Target, a DUF7574 domain-containing protein: MNELSELETYNWATNQRLRLPGTEDWIEVAKLGDQGGYEWTDFNAYYSPSARRYFWHGDGGCSCNSWSDGLGSADDLQNGGRADLLRAWEEFAKEHTYSIGVTGYLDGVSTIKKFKEPK

Starting nanobody (VHH): QVQLQESGGGLVQAGGSLRLSCAASGRTSSLNAMGWFRQAPGKEREFVAAIIVNSGRTYDADSVKGRFAISRDNAKNTVYLQMNSLKPEDTAVYYCAASRGFRRIGLPSSYKYWGQGTQVTVSS

Modelled complex:
């Protein structure tokens, strides 16, 4: 199982940190935006070889130490093909122009396009 | 961007039921969560229920668990709040809200888009 600690959540009912269900084979495609900088916006993208699909989410706001409590499984995330991911990145970047400039947008596009899907 | 329009509020006797609707329009394809909040006079806006758009996973506040159910029409950008066994303490303005994220779904500050609200009044 790839190490993606941001995909782990604490289950207080079982007193365990558990990997988000359905993400066990996920591979990181991109971690874009501020990623916890001064003005934080995060756009994280992944690829599942078994599903042959990309998964992603973008979020912004306060740099709180809380994890996304609205996530219960992989099915909660938006998903699709590479073209769908590129469209989602474009929309996210347009909404966050104050932290993602033209260079940041183009870097994200390059990162997503260069990702090599494992066979 | 995103516009939300609530409907279905009104006056109902204790023990009765109401169903609220929230129609979303505009750039809705990137929404991740939709929810309901309520605000009684002199109180802060409080979480009622939320639904994750893609999966249909739901979250309910303890105060309404078992009595209210949030749902979403897959064919429409419409979210519903079925309210059963209503009590006078459920009297409030109910607001629909939408978010492009998953963080802190029980907090009003996590939602960028809001409806105008619909009044629900439960009489003894």
């Amino acid at each position: 199982m790839n190490e993606l600690s941001e995909l782990e959540t604490y289950n207080w009912a079982t007193n365990q940190r558990l990997r988000l269900p359905g993400t066990e084979d996920w591979i990181e495609v991109a971690k874009l935006g501020d990623q916890g900088g001064y003005e934080w916006t995060d756009f994280n993208a992944y690829y599942s070889p078994s599903a042959r699909r990309y998964f992603w989410h973008g979020d912004g706001g306060c740099s709180c130490n809380s994890w996304s409590d609205g996530l219960g499984s992989a099915d909660d995330l938006q998903n699709g093909g590479r073209a769908d991911l590129l469209r989602a990145w474009e929309e996210f970047a347009k909404e966050h122009t104050y932290s993602i400039g033209v260079t940041g947008y183009l870097d994200g596009v390059s990162t997503i396009k260069k990702f090599k899907e494992p066979k | 961007q995103v516009q939300l329009q609530e409907s279905g509020g009104g006056l109902v006797q204790a023990g009765g039921s109401l169903r609220l609707s929230c129609a979303a329009s505009g750039r809705t394809s990137s929404l991740n969560a939709m929810g309901w909040f309520r605000q009684a006079p002199g109180k802060e806006r409080e979480f009622v229920a939320a639904i994750i758009v893609n999966s249909g996973r739901t979250y309910d506040a303890d105060s309404v668990k078992g009595r209210f159910a949030i749902s979403r029409d897959n064919a429409k950008n419409t979210v519903y709040l079925q309210m059963n066994s209503l009590k006078p303490e459920d009297t409030a303005v109910y607001y629909c809200a939408a978010s492009r994220g998953f963080r802190r779904i029980g907090l009003p500050s996590s939602y960028k888009y809001w409806g105008q609200g619909t009044q629900v009044t439960v009489s003894s």

The site on the target comprised strand residues (Asp42 and His57 to Gly60), a loop from Cys64 to Ser73, the partly helical segment Asp75 to Asn79, and a helix bearing Glu91, Phe92, Lys94 and Glu95, followed by His96. All structures and binding outcomes were computed predictions, unsupported by affinity measurements. Residues were numbered sequentially along each chain rather than by an antibody scheme. Each variant was made from and compared with the parent, the best design up to that point.

Together, the CDR3 mutations p.Arg104Gly and p.Gly106Arg were predicted to improve binding. The starting nanobody could not be placed reliably on the target, whereas in the variant Arg106 formed a salt bridge with target Asp69, which Gly104 only grazed. Moving the positive charge may have suited this acidic loop, but neither mutation was tested alone. Both were carried forward.

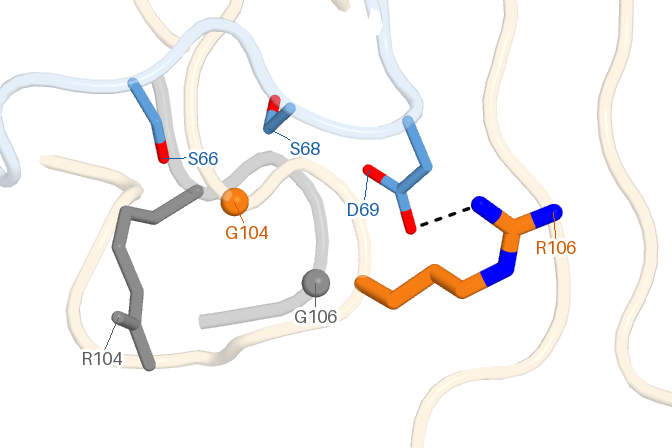
Mutations p.Arg104Gly and p.Gly106Arg, with old side chains in gray, new ones in orange, and target Ser66, Ser68 and Asp69 in blue. Throughout, dashed lines are the polar contacts of just the one model drawn; only those that persist from model to model count as bonds in the text.

Predicted affinity was lower with p.Phe102Val in CDR3. The parent's phenylalanine lay against target His57, Gly70, Leu71, Asp76 and Leu77, while the variant had no dependable binding mode. The short, β-branched valine probably reached too little of this partly hydrophobic patch.

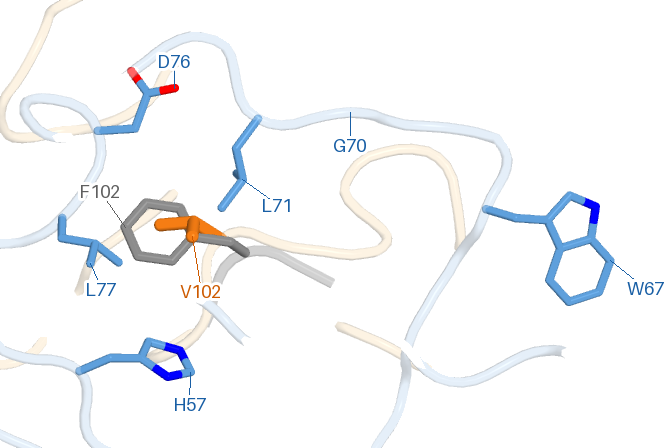
Mutation p.Phe102Val with target His57, Trp67, Gly70, Leu71, Asp76 and Leu77.

In CDR2, p.Ile52His was predicted to impair binding severely. Ile52 had rested on target Gly70 and Asp76, and with histidine the nanobody's placement became uncertain. A polar, planar ring may have fitted poorly where an aliphatic side chain had packed.

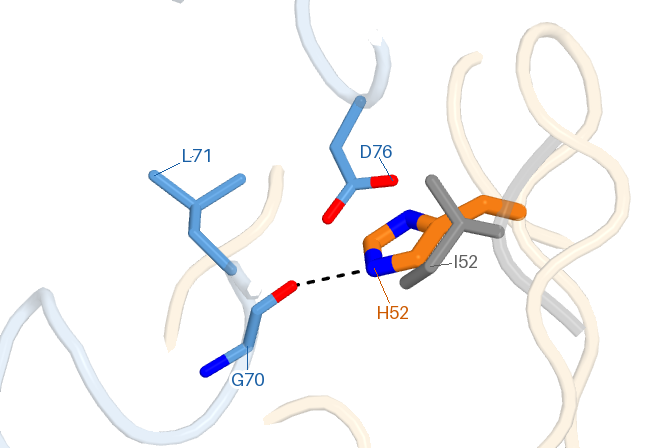
Mutation p.Ile52His beside target Gly70, Leu71 and Asp76.

The CDR2 mutation p.Asn54Leu gave much lower predicted affinity. Asn54 had hydrogen-bonded to the backbone of target Asp75 and Leu77. Leucine is similar in size but its side chain cannot make such bonds, which plausibly explained why no well-defined complex emerged.

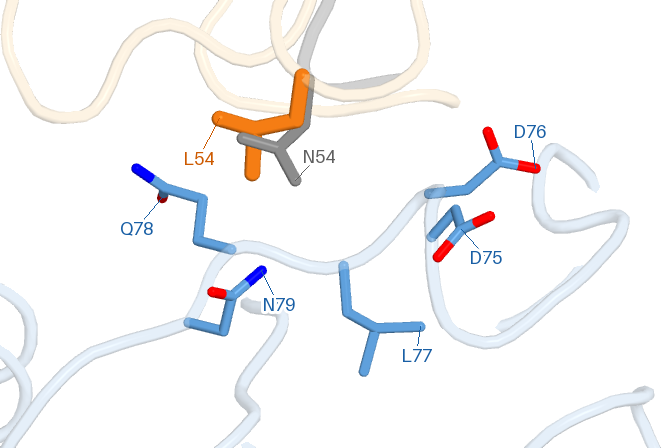
Mutation p.Asn54Leu with the target segment Asp75 to Asn79.

In CDR3, p.Phe102Leu was predicted to improve binding, and this variant became the parent. Leucine kept the packing against target His57 and Leu71, exchanged Gly70, Asp76 and Leu77 for Trp67, and hydrogen-bonded through its backbone to His57. Binder Ile105 meanwhile lost a backbone hydrogen bond to target Asp69 and its contact with Gly70. Longer than valine and more pliable than phenylalanine, leucine may have filled the patch while letting the main chain approach the target strand.

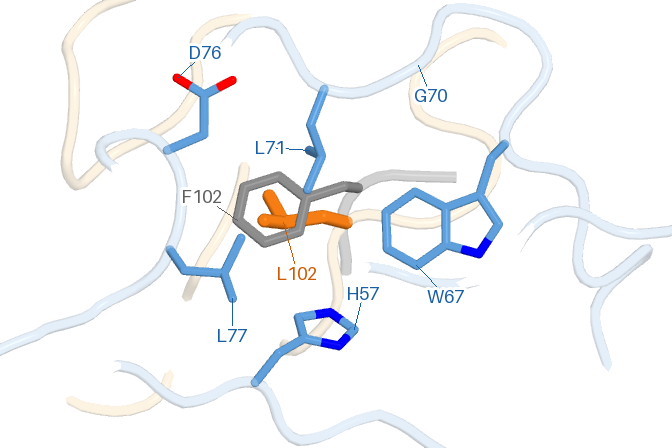
Mutation p.Phe102Leu among target His57, Trp67, Gly70, Leu71, Asp76 and Leu77.

At the same position, p.Leu102Asp lowered predicted affinity sharply. The parent's contacts with target His57, Trp67 and Leu71 gave way to an uncertain arrangement. Burying a carboxylate among these side chains, within an already acidic site, was probably costly.

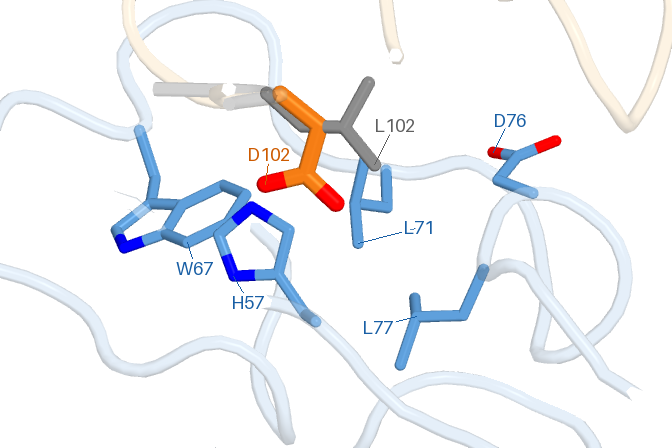
Mutation p.Leu102Asp, overlaid on the parent's pose, with target His57, Trp67, Leu71, Asp76 and Leu77.

The CDR1 mutation p.Ser30Lys was predicted to impair binding greatly. Ser30 had sat against target Glu91, and the variant could not be positioned with confidence. Although lysine could in principle pair with glutamate, its length or the cost of desolvating its charge may have outweighed the attraction.

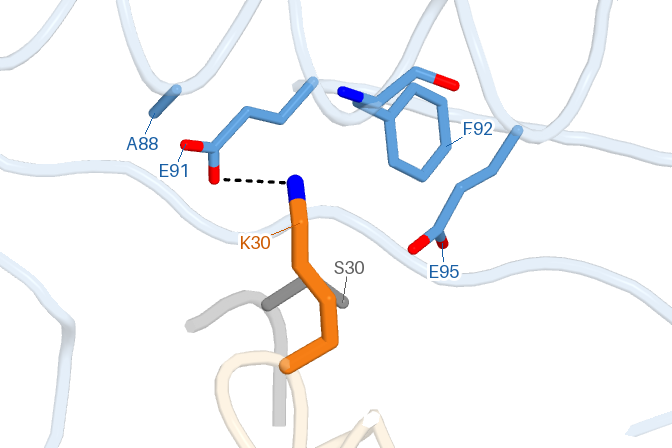
Mutation p.Ser30Lys with target Ala88, Glu91, Phe92 and Glu95.

With p.Ser110Asn in CDR3, predicted affinity was lower. Ser110 had only brushed target Ser63, and asparagine was just as marginal against Cys62. Elsewhere, binder Tyr59 lost its packing against target Asp69 and its hydrogen bond to the Gly70 backbone. These losses may have outweighed new packing by binder Ile52 and Ile105 on target Gly70, and by Leu102 on target Asp76.

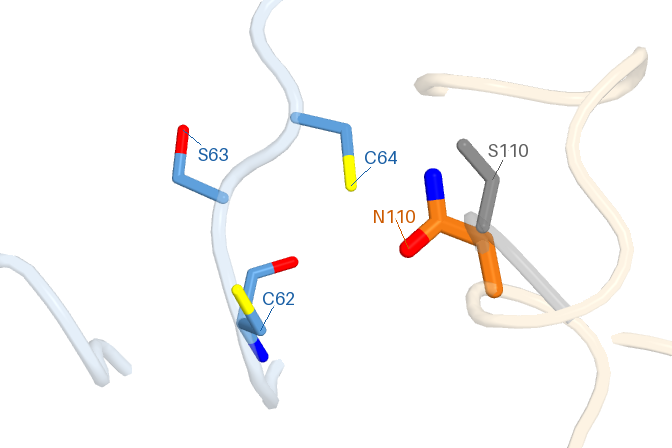
Mutation p.Ser110Asn near target Cys62, Ser63 and Cys64.

Introducing p.Ser55Asp into CDR2 made predicted affinity far lower. Ser55 had packed against and hydrogen-bonded to target Asp76, whereas the variant lacked a reliable pose. Replacing a hydroxyl donor with a carboxylate likely set like charges against each other.

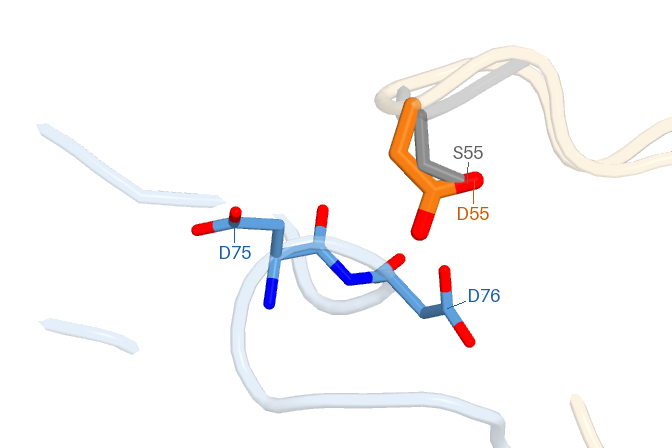
Mutation p.Ser55Asp, overlaid on the parent's pose, with target Asp75 and Asp76.

The CDR1 mutation p.Ser30Ile raised predicted affinity and was retained. Whereas serine had packed only against target Glu91, isoleucine also reached Glu95, and binder Arg27 gained packing against target Lys94 and Glu95 and a salt bridge to the latter. In exchange, the binder lost the hydrogen bond from Ser29 to Glu91, the salt bridge from Arg100 to Glu95, and the packing of Tyr59 on Asp69. A compact hydrophobic side chain may have suited the aliphatic stems of the helix's glutamates.

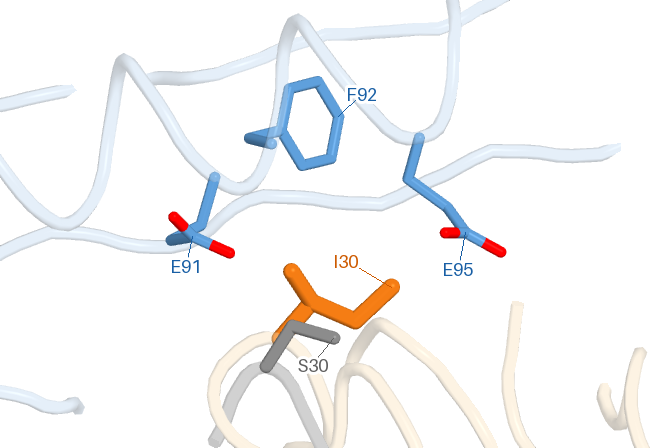
Mutation p.Ser30Ile beside target Glu91, Phe92 and Glu95.

In CDR3, p.Ser109Ala was predicted to impair binding. Serine had hydrogen-bonded to target Asn65, while alanine made only glancing contact with Cys64. Loss of the hydroxyl apparently cost more than was recovered by a new salt bridge between binder Arg103 and target Glu6.

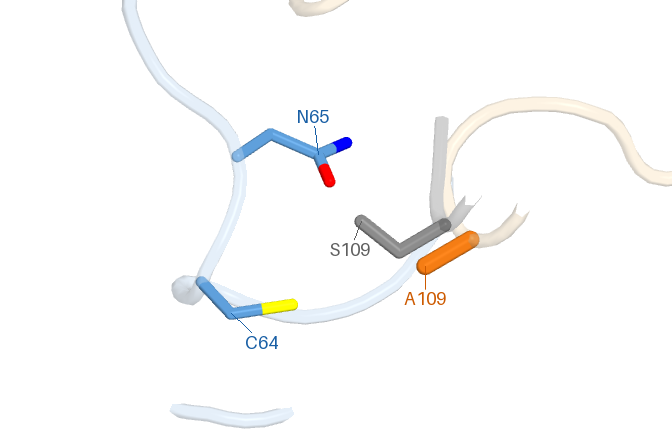
Mutation p.Ser109Ala with target Cys64 and Asn65.

The CDR2 variant p.Ile52Lys had much lower predicted affinity. In this parent Ile52 leaned on target Asp76, yet lysine yielded no convincing complex despite its complementary charge. The position seemed to call for close packing more than for an ion pair.

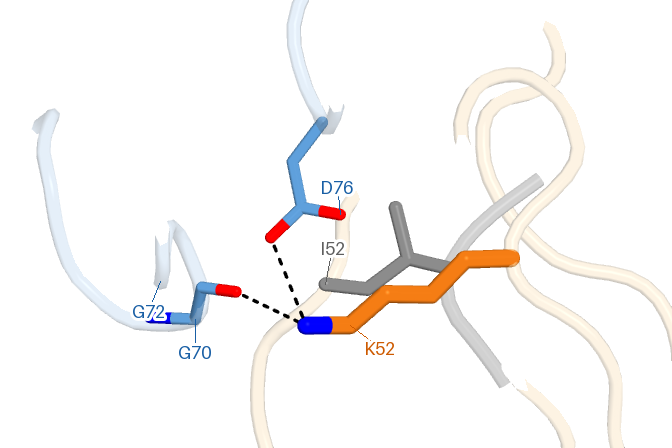
Mutation p.Ile52Lys with target Gly70, Gly72 and Asp76.

At that position, p.Ile52Arg was predicted to impair binding severely as well. The packing against target Asp76 again gave way to an unresolved pose. Taken with histidine and lysine, this suggested little tolerance for larger, polar side chains there.

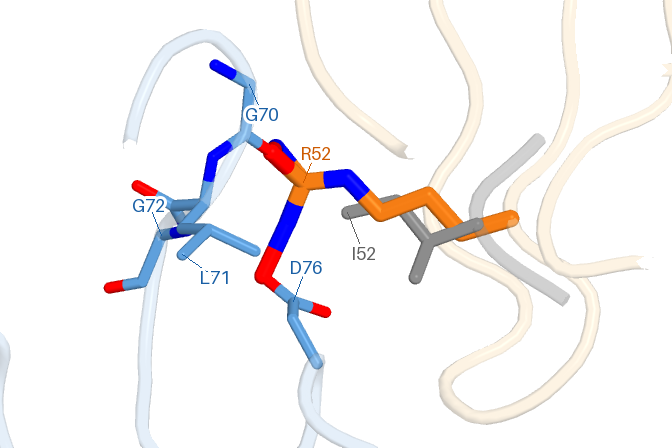
Mutation p.Ile52Arg with target Gly70, Leu71, Gly72 and Asp76.

With p.Val53Leu in CDR2, predicted affinity was higher, and the variant became the parent. Neither valine nor leucine touched the target consistently, so the contacts did not explain the gain. An indirect effect on loop conformation was possible.

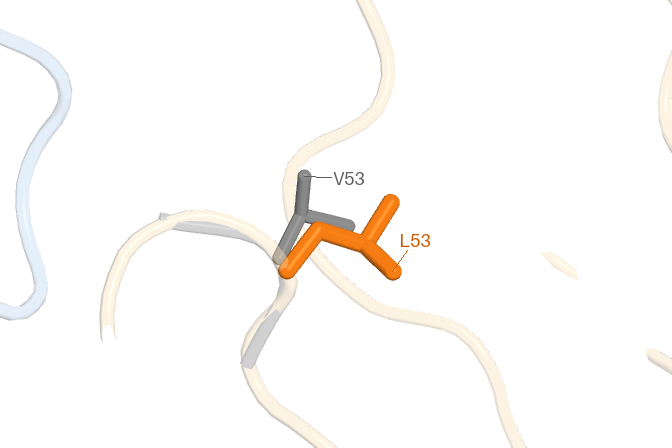
Mutation p.Val53Leu, with no target residue close enough to be drawn.

The CDR3 mutation p.Gly104Tyr lowered predicted affinity greatly. Gly104 by then shared a main-chain hydrogen bond with target Ser66, and the tyrosine variant could not be placed reliably. So close an approach between backbones may have left no room for a ring, or required glycine's conformational freedom.

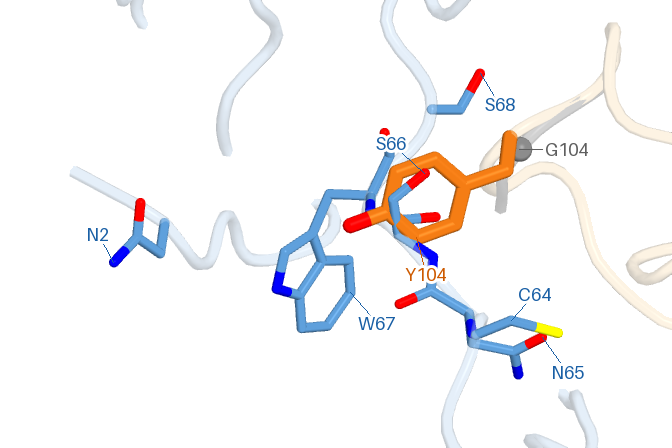
Mutation p.Gly104Tyr, overlaid on the parent's pose, with target Asn2 and Cys64 to Ser68.

Next to it, p.Arg103His was predicted to impair binding. Arginine had formed salt bridges with target Asp42 and Asp59 and lain against Asp59 and Trp67. Histidine kept the backbone hydrogen bond to Asp59, added hydrogen bonds to Asp59 and the Gly60 backbone, and packed against Trp40, Asp59, Gly60 and Asn65. Binder Arg100 gained a salt bridge to target Glu95 and Gly104 a backbone hydrogen bond to target Asp69, while binder Gln1 and Arg27 lost contacts with the helix. The new interactions probably failed to make up for arginine's pairing with the strand aspartates.

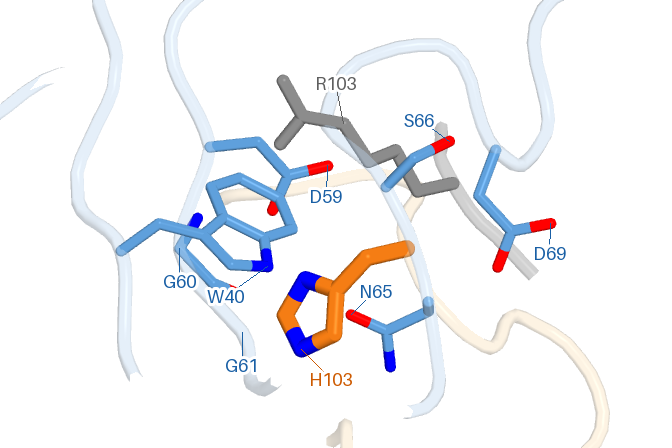
Mutation p.Arg103His with target Trp40, Asp59, Gly60, Asn65 and Asp69.

The best design overall combined p.Ser30Ile, p.Val53Leu, p.Phe102Leu, p.Arg104Gly and p.Gly106Arg. Its predicted affinity was far higher than that of the starting nanobody, and its interface was modelled with moderate confidence.

Final nanobody: QVQLQESGGGLVQAGGSLRLSCAASGRTSILNAMGWFRQAPGKEREFVAAIILNSGRTYDADSVKGRFAISRDNAKNTVYLQMNSLKPEDTAVYYCAASRGLRGIRLPSSYKYWGQGTQVTVSS

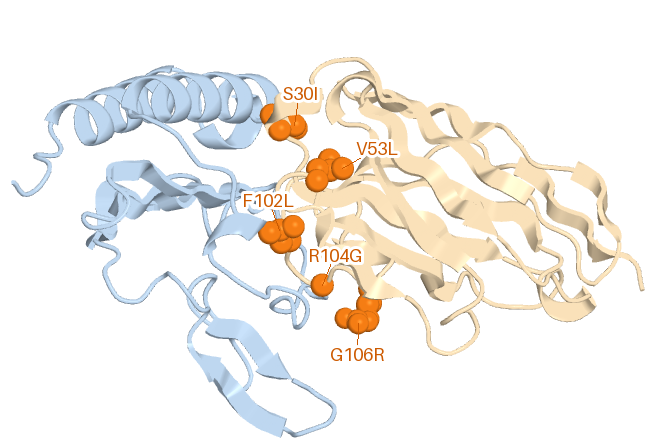
The final complex, with the target in pale blue, the nanobody in pale orange and side chains that differ from the start as orange spheres.

Against this acidic site, the predictions favored well-placed arginines around compact aliphatic packing. In CDR3, binder Arg103 paired with target Asp42 and Asp59, and Arg106 with target Asp69. Leu102 occupied the patch formed by target His57, Leu71 and Asp76, Gly104 met the target backbone, and serine was preferred at positions 109 and 110. In CDR2, Ile52, the Ser55 hydroxyl and Arg57 converged on target Asp76, while Asn54 bonded to the adjacent backbone and leucine was preferred at position 53 without steady contact. In CDR1, Ile30 and Arg27 engaged target Glu91 and Glu95. The roles of Arg27 and Arg57 rested on modelled contacts alone, as neither was mutated.

The predictions disfavored adding positive charge merely because a carboxylate lay nearby, as at binder positions 30 and 52. They also argued against aspartate at 55 or 102, valine at 102, a ring at 52, 103 or 104, and removal of the hydrogen-bonding groups at 54 and 109.